Target, the chemotaxis protein CheC from Bacillota: MKFSNSEIDVLREIGNIGVGNAATALASLLQAKVSIKLPRVAFLELEEAIESIGGLEQPVVCVNLQVGGDISATLLFIFDQESACALVELLLDREKGTVTALDEMGRSVVMEIGNILTGSFTGAIATMTGLRLVPSVPVLAHDMLGALFTDSVASSGYLDERVLCIQTSFLGAFNQDQVDSHMILLPDIDSLDHLFEALGVAAAG

Starting minibinder: MRRLTEKNFKLFYKIALAYYKKYKANPDSEEALDRAKGTAILLMEVVDDPDVVLEVIEELFGEDIPEFVLEAYEEYKQ

Structure prediction before any mutation:
């Protein structure tokens, strides 16, 4: 399965818009400038996506939600544990390396960041596609990376084996050099074709 | 939803085995065993045929069915 340069460019633009929106919102929240590295965008099979993030057993912190409306999909915002702790340090103005686990306040911080990311990325997708997207209330999960996918399959029963993976890095002005995040769009079967049709590209086939 | 793809089936089973590995490394962890069995039960729910799940595990991995999977099988059927 191959994608044209045009398909890859459109997917990259979704990532750029979503990350830009998120960076603006995070900079306002943190009262600091947030820079964005150019996002890496890939359309991967499930196993490849898992390995690109850190592997099936990798413990992660994830803000997840269901997307309905014109498409059906699961949307995951994934941070490794170190990155989640670094975000907590930044938002709560704590010294680098002093947050080593998420307590109740830390989980609230990550959920607030997840709410911001939800609006930023669903807005970017809606803007680029013209599709009506209806996100659920996001929930926080802390589990093995692979378990997030088993939960998604159990919820929908029909997953496409291909996912949209957008890797971004946020650079804060203060205590953090880099915070990595992954946005994973797990479309239900057939929703992927609808997404590409809305983007003005033909599905491979 | 009668059948998963082989890749998705393997994902469920690998997750169940990962929890079971955590349990074997720390047998005082009842949580790890419960999660291993819970993941196997979830796989049986998604396949909606627990006998098929046991058959596919034997075919794909060529080993005796782990005890925790057999326990999950009995729990699912009840």
């Amino acid at each position: 399965m191959k994608f044209s340069n045009s398909e890859i460019d459109v997917l990259r633009e979704i990532g750029n818009i979503g990350v830009g929106n998120a960076a603006t919102a995070l900079a306002s929240l943190l009262q600091a400038k947030v820079s964005i590295k150019l996002p890496r965008v890939a359309f991967l099979e499930l196993e490849e996506a898992i390995e690109s993030i850190g592997g099936l057993e990798q413990p992660v912190v994830c803000v997840n939600l269901q997307v309905g409306g014109d498409i059906s999909a699961t949307l995951l915002f994934i941070f490794d544990q170190e990155s989640a702790c670094a975000l907590v340090e930044l938002l709560l103005d704590r010294e680098k390396g002093t947050v080593t686990a998420l307590d109740e306040m830390g989980r609230s911080v990550v959920m607030e960041i997840g709410n911001i990311l939800t609006g930023s990325f669903t807005g970017a997708i809606a803007t680029m596609t013209g599709l009506r997207l209806v996100p659920s209330v996001p929930v926080l999960a802390h589990d093995m990376l692979g378990a997030l996918f088993t939960d998604s399959v159990a919820s929908s029963g029909y997953l496409d084996e291909r996912v949209l993976c957008i890797q971004t890095s946020f650079l804060g002005a203060f205590n953090q050099d880099q915070v990595d995040s992954h946005m994973i769009l797990l479309p239900d079967i057939d929703s992927l074709d609808h997404l590409f049709e809305a983007l003005g590209v033909a599905a491979a086939g | 939803m009668r059948r998963l793809t082989e890749k998705n089936f393997k994902l469920f089973y690998k997750i169940a085995l990962a929890y079971y590995k955590k349990y074997k490394a720390n047998p005082d962890s009842e949580e790890a065993l419960d999660r291993a069995k819970g993941t196997a039960i979830l796989l049986m729910e998604v396949v909606d045929d627990p006998d098929v799940v046991l058959e596919v595990i034997e075919e794909l991995f060529g080993e005796d069915i782990p005890e925790f999977v057999l326990e999950a099988y009995e729990e699912y059927k009840q």

The site on CheC was a largely nonpolar patch (M144, G146, A147, F149, T150, V153, A154) bordered by acidic residues (E45, E47, E57, D143, D151, E161). The binder's first helix lay across it, with its second helix contributing R35 and L42. Nothing was measured experimentally; all structures and binding effects are computational predictions. Each mutant was built on and compared with the reference, the best design up to that point.

K14D reduced predicted binding. Binder K14 had formed a salt bridge with target E47, and the mutant could not be placed reliably on CheC. Aspartate probably turned an attraction at this acidic rim into a repulsion.

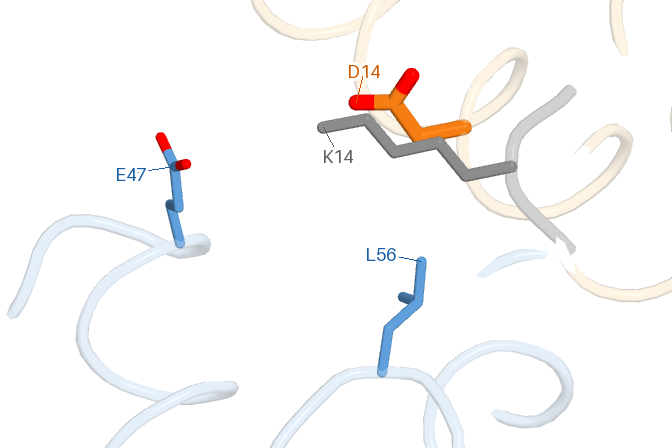
K14D near target E47 and L56, with the old side chain gray, the new one orange and target residues blue. Throughout, dashed lines are the polar contacts of just the one model drawn; the description keeps to bonds found in a majority of the models.

M1S left predicted binding unchanged and was not kept. Binder M1 had no stable contact, whereas serine hydrogen-bonded to target D160. A bond made by an exposed chain end may be worth little.

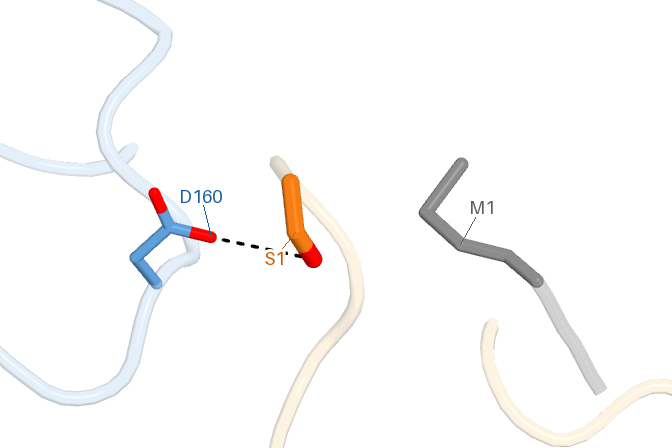
M1S near target D160, with the old binder superposed on the new pose.

F12L, K22H and L42Q together improved the modelled interface, and this mutant became the reference. On the second helix, Q42 gained a hydrogen bond to target D151, where leucine had only packed against target A154. Binder L12 still rested on target T150, while H22 gave up the lysine's contact with target M144. The new bond was a plausible source of the gain, but no mutation was tested alone.

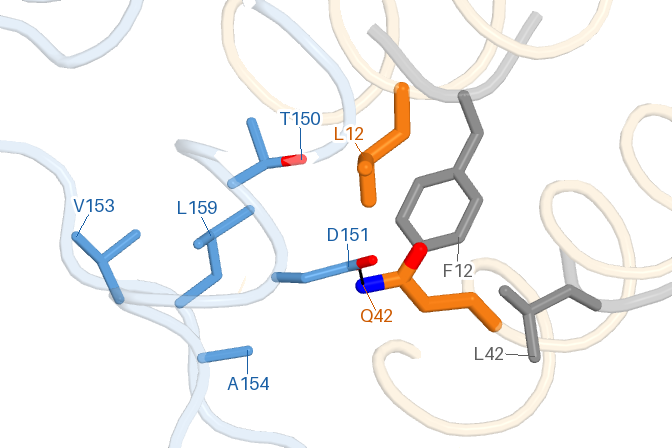
F12L and L42Q with target T150, D151, V153 and A154.

I15T made no appreciable difference to predicted binding and was set aside. The smaller side chain, midway along the first helix, left target L56 and G146, kept M144 and A147, and reached T150. The binder shifted, gaining contacts around target V153 and A154 but losing others at E45, L46 and E47, changes that may have cancelled out.

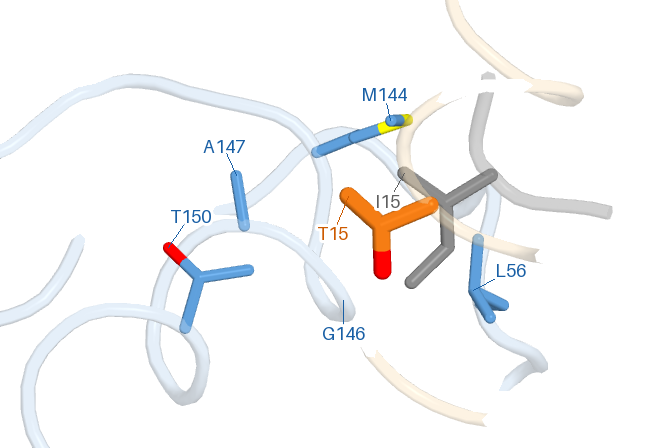
I15T with target L56, M144, G146, A147 and T150.

The mutant carrying N8I, L12F and I15T was predicted to bind more tightly and became the reference. Binder I8 only grazed the target, losing the asparagine's hydrogen bond to the backbone of target D160. The restored F12 covered target V153 as well as T150, and T15 sat against target G146 and A147. Binder T5 and K7 gained polar bonds to target E161, and binder V46 reached target A154. Since I15T alone had been neutral, the gain apparently needed at least one of its companions.

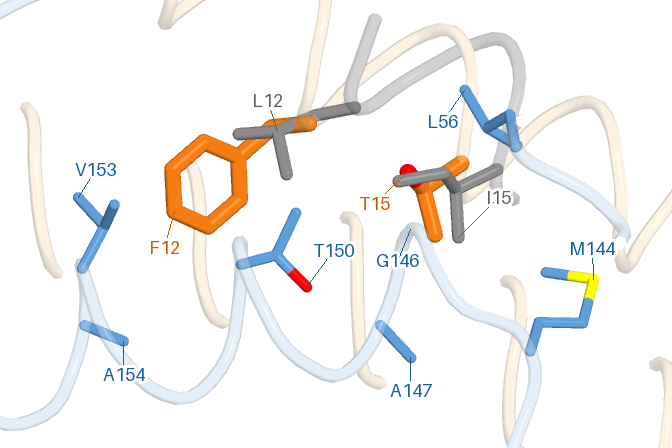
I15T and L12F with target G146, A147, T150 and V153.

For L4A, K7D and F12L, the predicted effect was strongly negative. Binder K7 had formed salt bridges with target E45 and E161; aspartate lost both and put a like charge beside E161. Binder L12 no longer reached target V153, A4 merely brushed target L159, and the bond from binder Q42 to target D151 disappeared. Charge reversal was the likeliest cause, since L12 had been tolerated earlier.

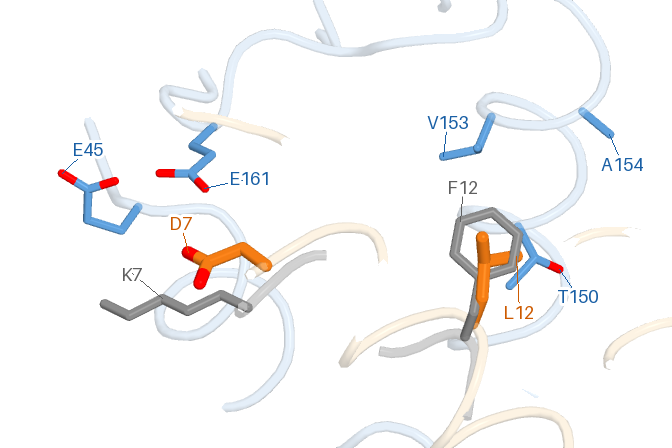
K7D and F12L with target E45, T150, V153 and E161.

With L4A, I8N and Q42L, the modelled interface deteriorated sharply. Binder L42 packed against target T150 and A154 but could not hydrogen-bond to D151. Neither A4 nor N8 held a stable contact, and binder T5 let go of target E161. The lost polar bonds may have mattered, although L4A, shared with the previous mutant, could also have contributed.

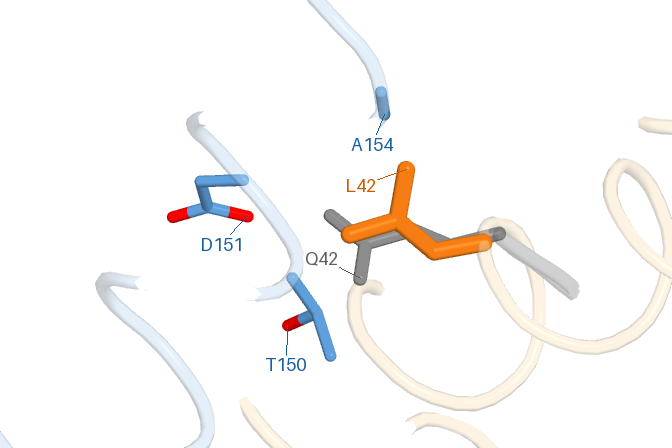
Q42L with target T150, D151 and A154.

Y19F improved predicted binding and was carried into the reference. Removing the hydroxyl from this first-helix residue cost a hydrogen bond to target D143, while the ring stayed against target M144 and A147. Nonpolar packing thus seemed to be what counted here, and the bond may not have repaid the cost of taking the hydroxyl out of water.

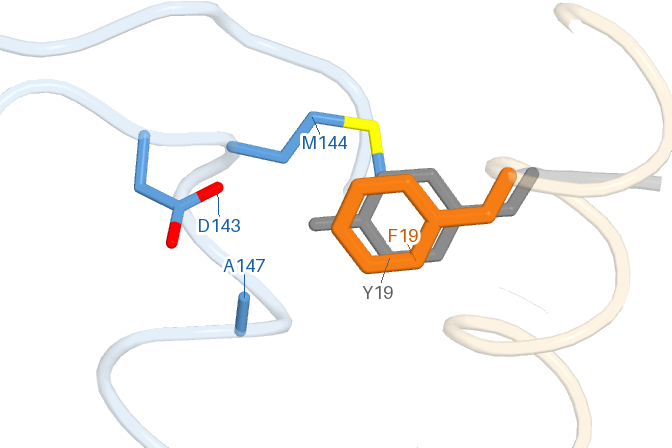
Y19F with target D143, M144 and A147.

T39I was predicted to bind more weakly. On the second helix, threonine had only grazed target T150, and isoleucine packed against it. The contacts did not explain the loss.

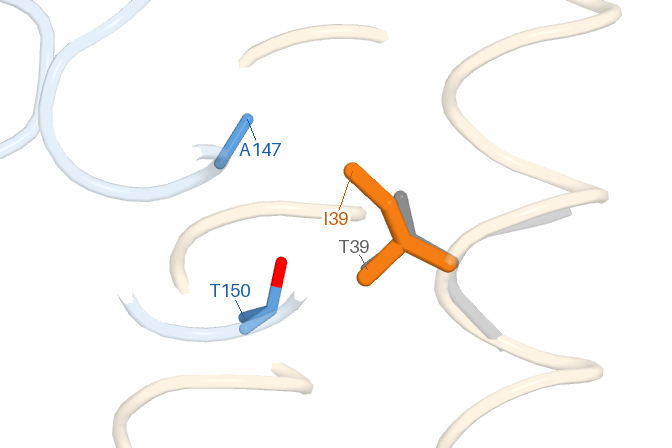
T39I with target A147 and T150.

After K21R, predicted binding was unchanged, so lysine stayed. Both side chains formed a salt bridge with target E57, suggesting that either positive group suited this edge of the site.

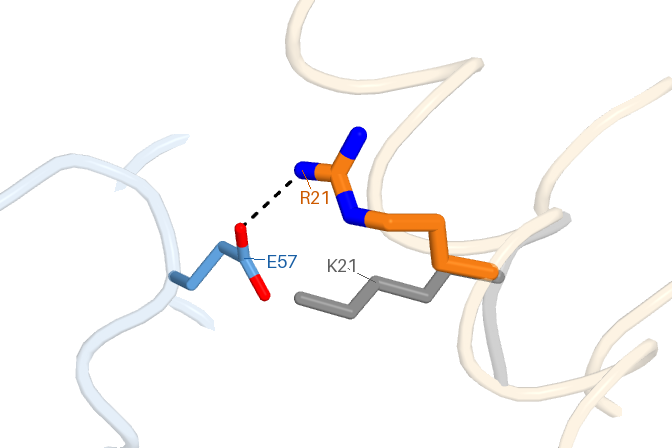
K21R with target E57.

Combining T5S, K21R and D48G also had a neutral predicted effect, and none was kept. Binder T5 had no stable contact in the current reference, whereas S5 hydrogen-bonded to target E161. Binder R21 kept the salt bridge to target E57, and binder loop position 48 made no stable contact with either residue.

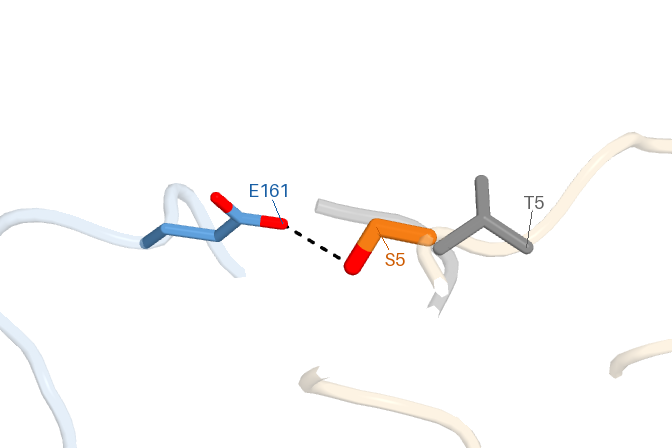
T5S with target E161.

T5S, D34N and T39I lowered predicted binding. This time binder S5 formed no lasting bond, position 34 remained without a stable contact, and I39 only skimmed target T150. The contacts offered no explanation, but the outcome matched that of T39I alone.

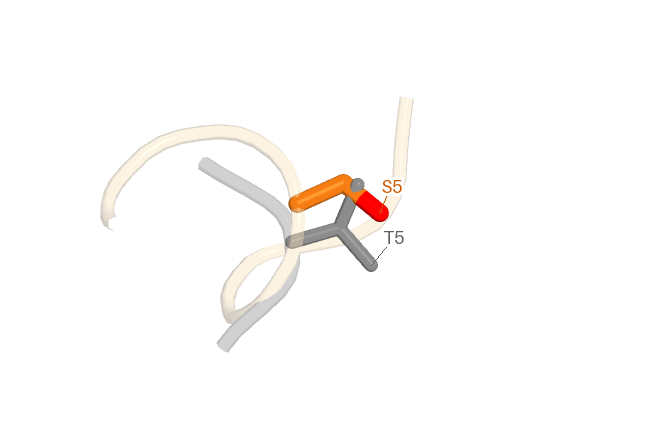
T5S, with no target residue close enough to be drawn.

The R3T, L4Y and Q42Y mutant was predicted to bind much more weakly. Binder Y42 still packed on target A154 but exchanged the hydrogen bond with D151 for one to the A154 backbone. Near the binder's N-terminus, T3 lost a marginal contact with target E161, and Y4 just touched target Y158. The ring may have suited position 42 less well than a flexible amide, though its effect was not isolated.

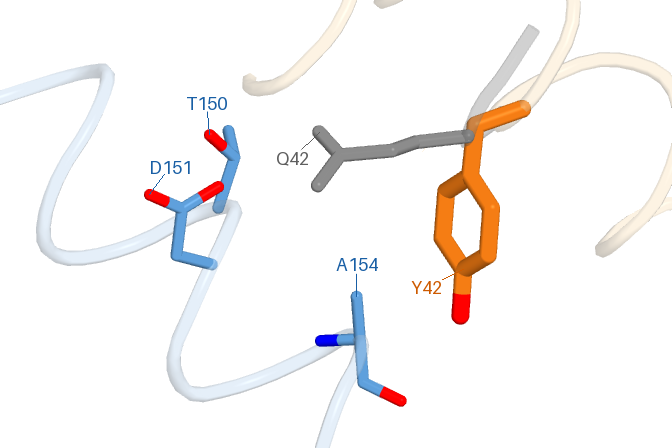
Q42Y with target T150, D151 and A154.

F19Q, K21E and Q42F had a large negative predicted effect, and no dependable pose emerged. Binder F19 had packed on target M144 and A147, K21 had paired with target E57, and Q42 had bonded to target D151. The mutations removed the chemistry behind all these interactions at once, so the loss could not be apportioned.

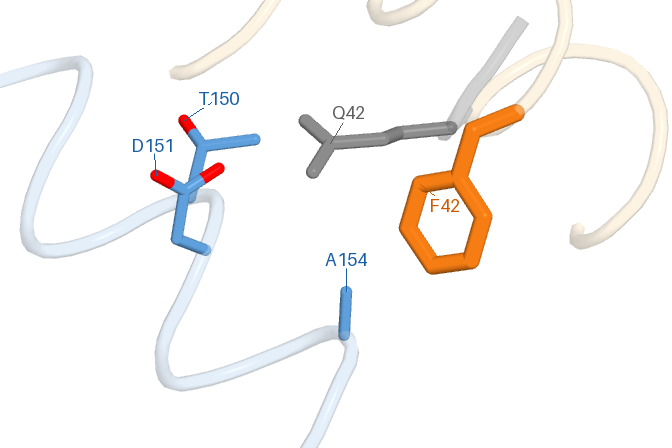
Q42F with target T150, D151 and A154.

Predicted binding fell steeply with R3K, L11P and R35Q, again without a reliable pose. Binder L11 had packed against target F149 and T150, and proline probably disrupted the first helix as well as that packing. Glutamine lacked the charge with which binder R35 had paired with target D143. R3K was a conservative change at a residue that only brushed target E161.

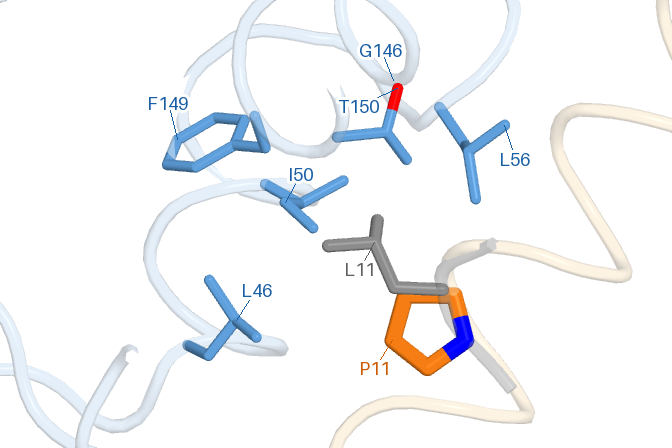
L11P near target I50, F149 and T150, with the mutant superposed on the earlier design's pose.

L4E, K7Y and T15S made the modelled interface much worse. Binder Y7 still lay against target E161 but lost the salt bridges to it and to E45. Binder S15 kept only target G146, giving up A147 and T150, and binder A18 lost target M144. A new hydrogen bond from binder E4 to target Y158 apparently could not offset the missing charge and packing.

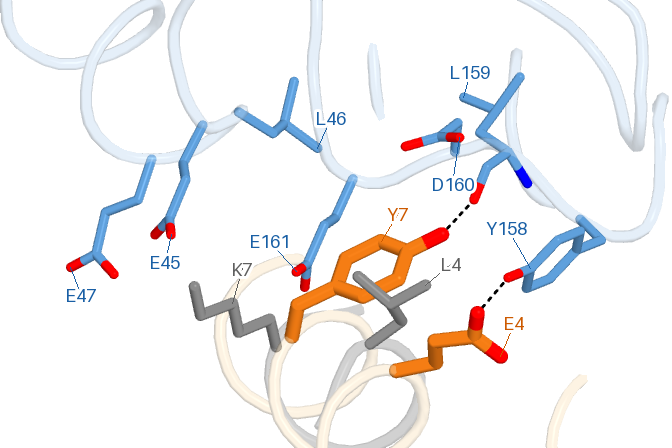
K7Y and L4E with target E45, Y158 and E161.

R2Q, K14E and K21P greatly reduced predicted binding and left the pose uncertain. Binder R2 had no stable contact, and K14 by then only grazed target L56, but glutamate added negative charge near an acidic surface, as K14D had. Proline removed the salt bridge from binder K21 to target E57 and may have distorted the helix.

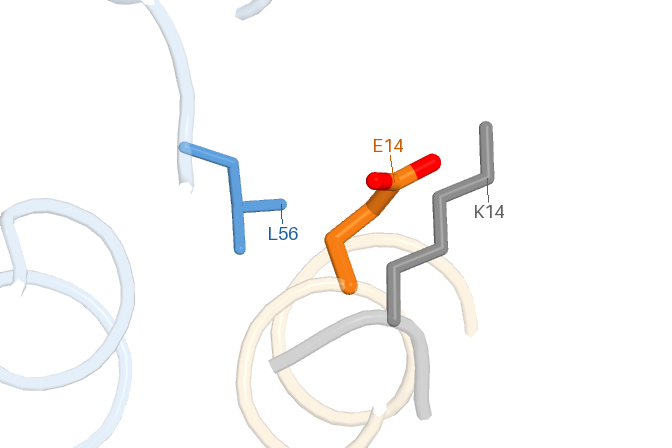
K14E near target L56, with the mutant superposed on the earlier design's pose.

The best design overall was the reference reached with Y19F, which differed from the start by N8I, I15T, Y19F, K22H and L42Q. It was predicted to bind much more tightly than the starting binder, with a confidently modelled interface.

Final minibinder: MRRLTEKIFKLFYKTALAFYKHYKANPDSEEALDRAKGTAIQLMEVVDDPDVVLEVIEELFGEDIPEFVLEAYEEYKQ

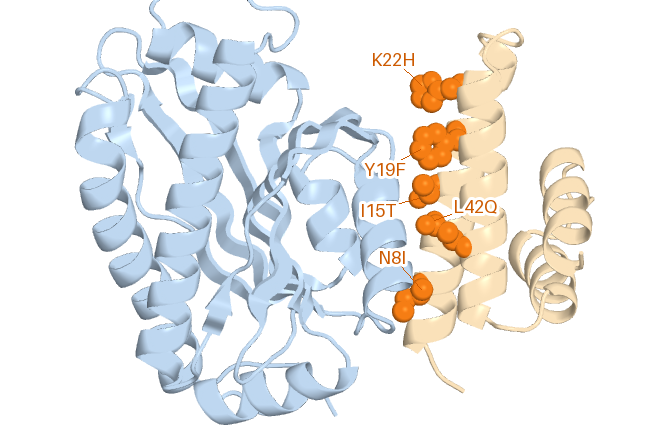
The final complex, with the target pale blue, the binder pale orange and side chains that differ from the start as orange spheres.

The predictions favored an unbroken first helix presenting mostly nonpolar side chains to the centre of the site. Binder L11 and F12 covered target F149, T150 and V153, a modest-sized T15 fitted against target G146 and A147, and binder A18 and F19 lay on target M144. Phenylalanine was preferred to tyrosine at position 19. From the second helix, binder Q42 hydrogen-bonded to target D151 and joined binder V46 on target A154.

At the acidic rim, the predictions favored positive charge: binder K7 for target E45 and E161, lysine or arginine at binder position 21 for target E57, and binder R35 for target D143. They disfavored aspartate at binder position 14 and isoleucine at 39. On the less direct evidence of combined mutations, they also argued against acidic residues at 7, 14 or 21, proline in the first helix, serine at 15, and leucine or aromatic rings at 42. Extra hydrogen bonds near the binder's N-terminus brought no clear predicted benefit.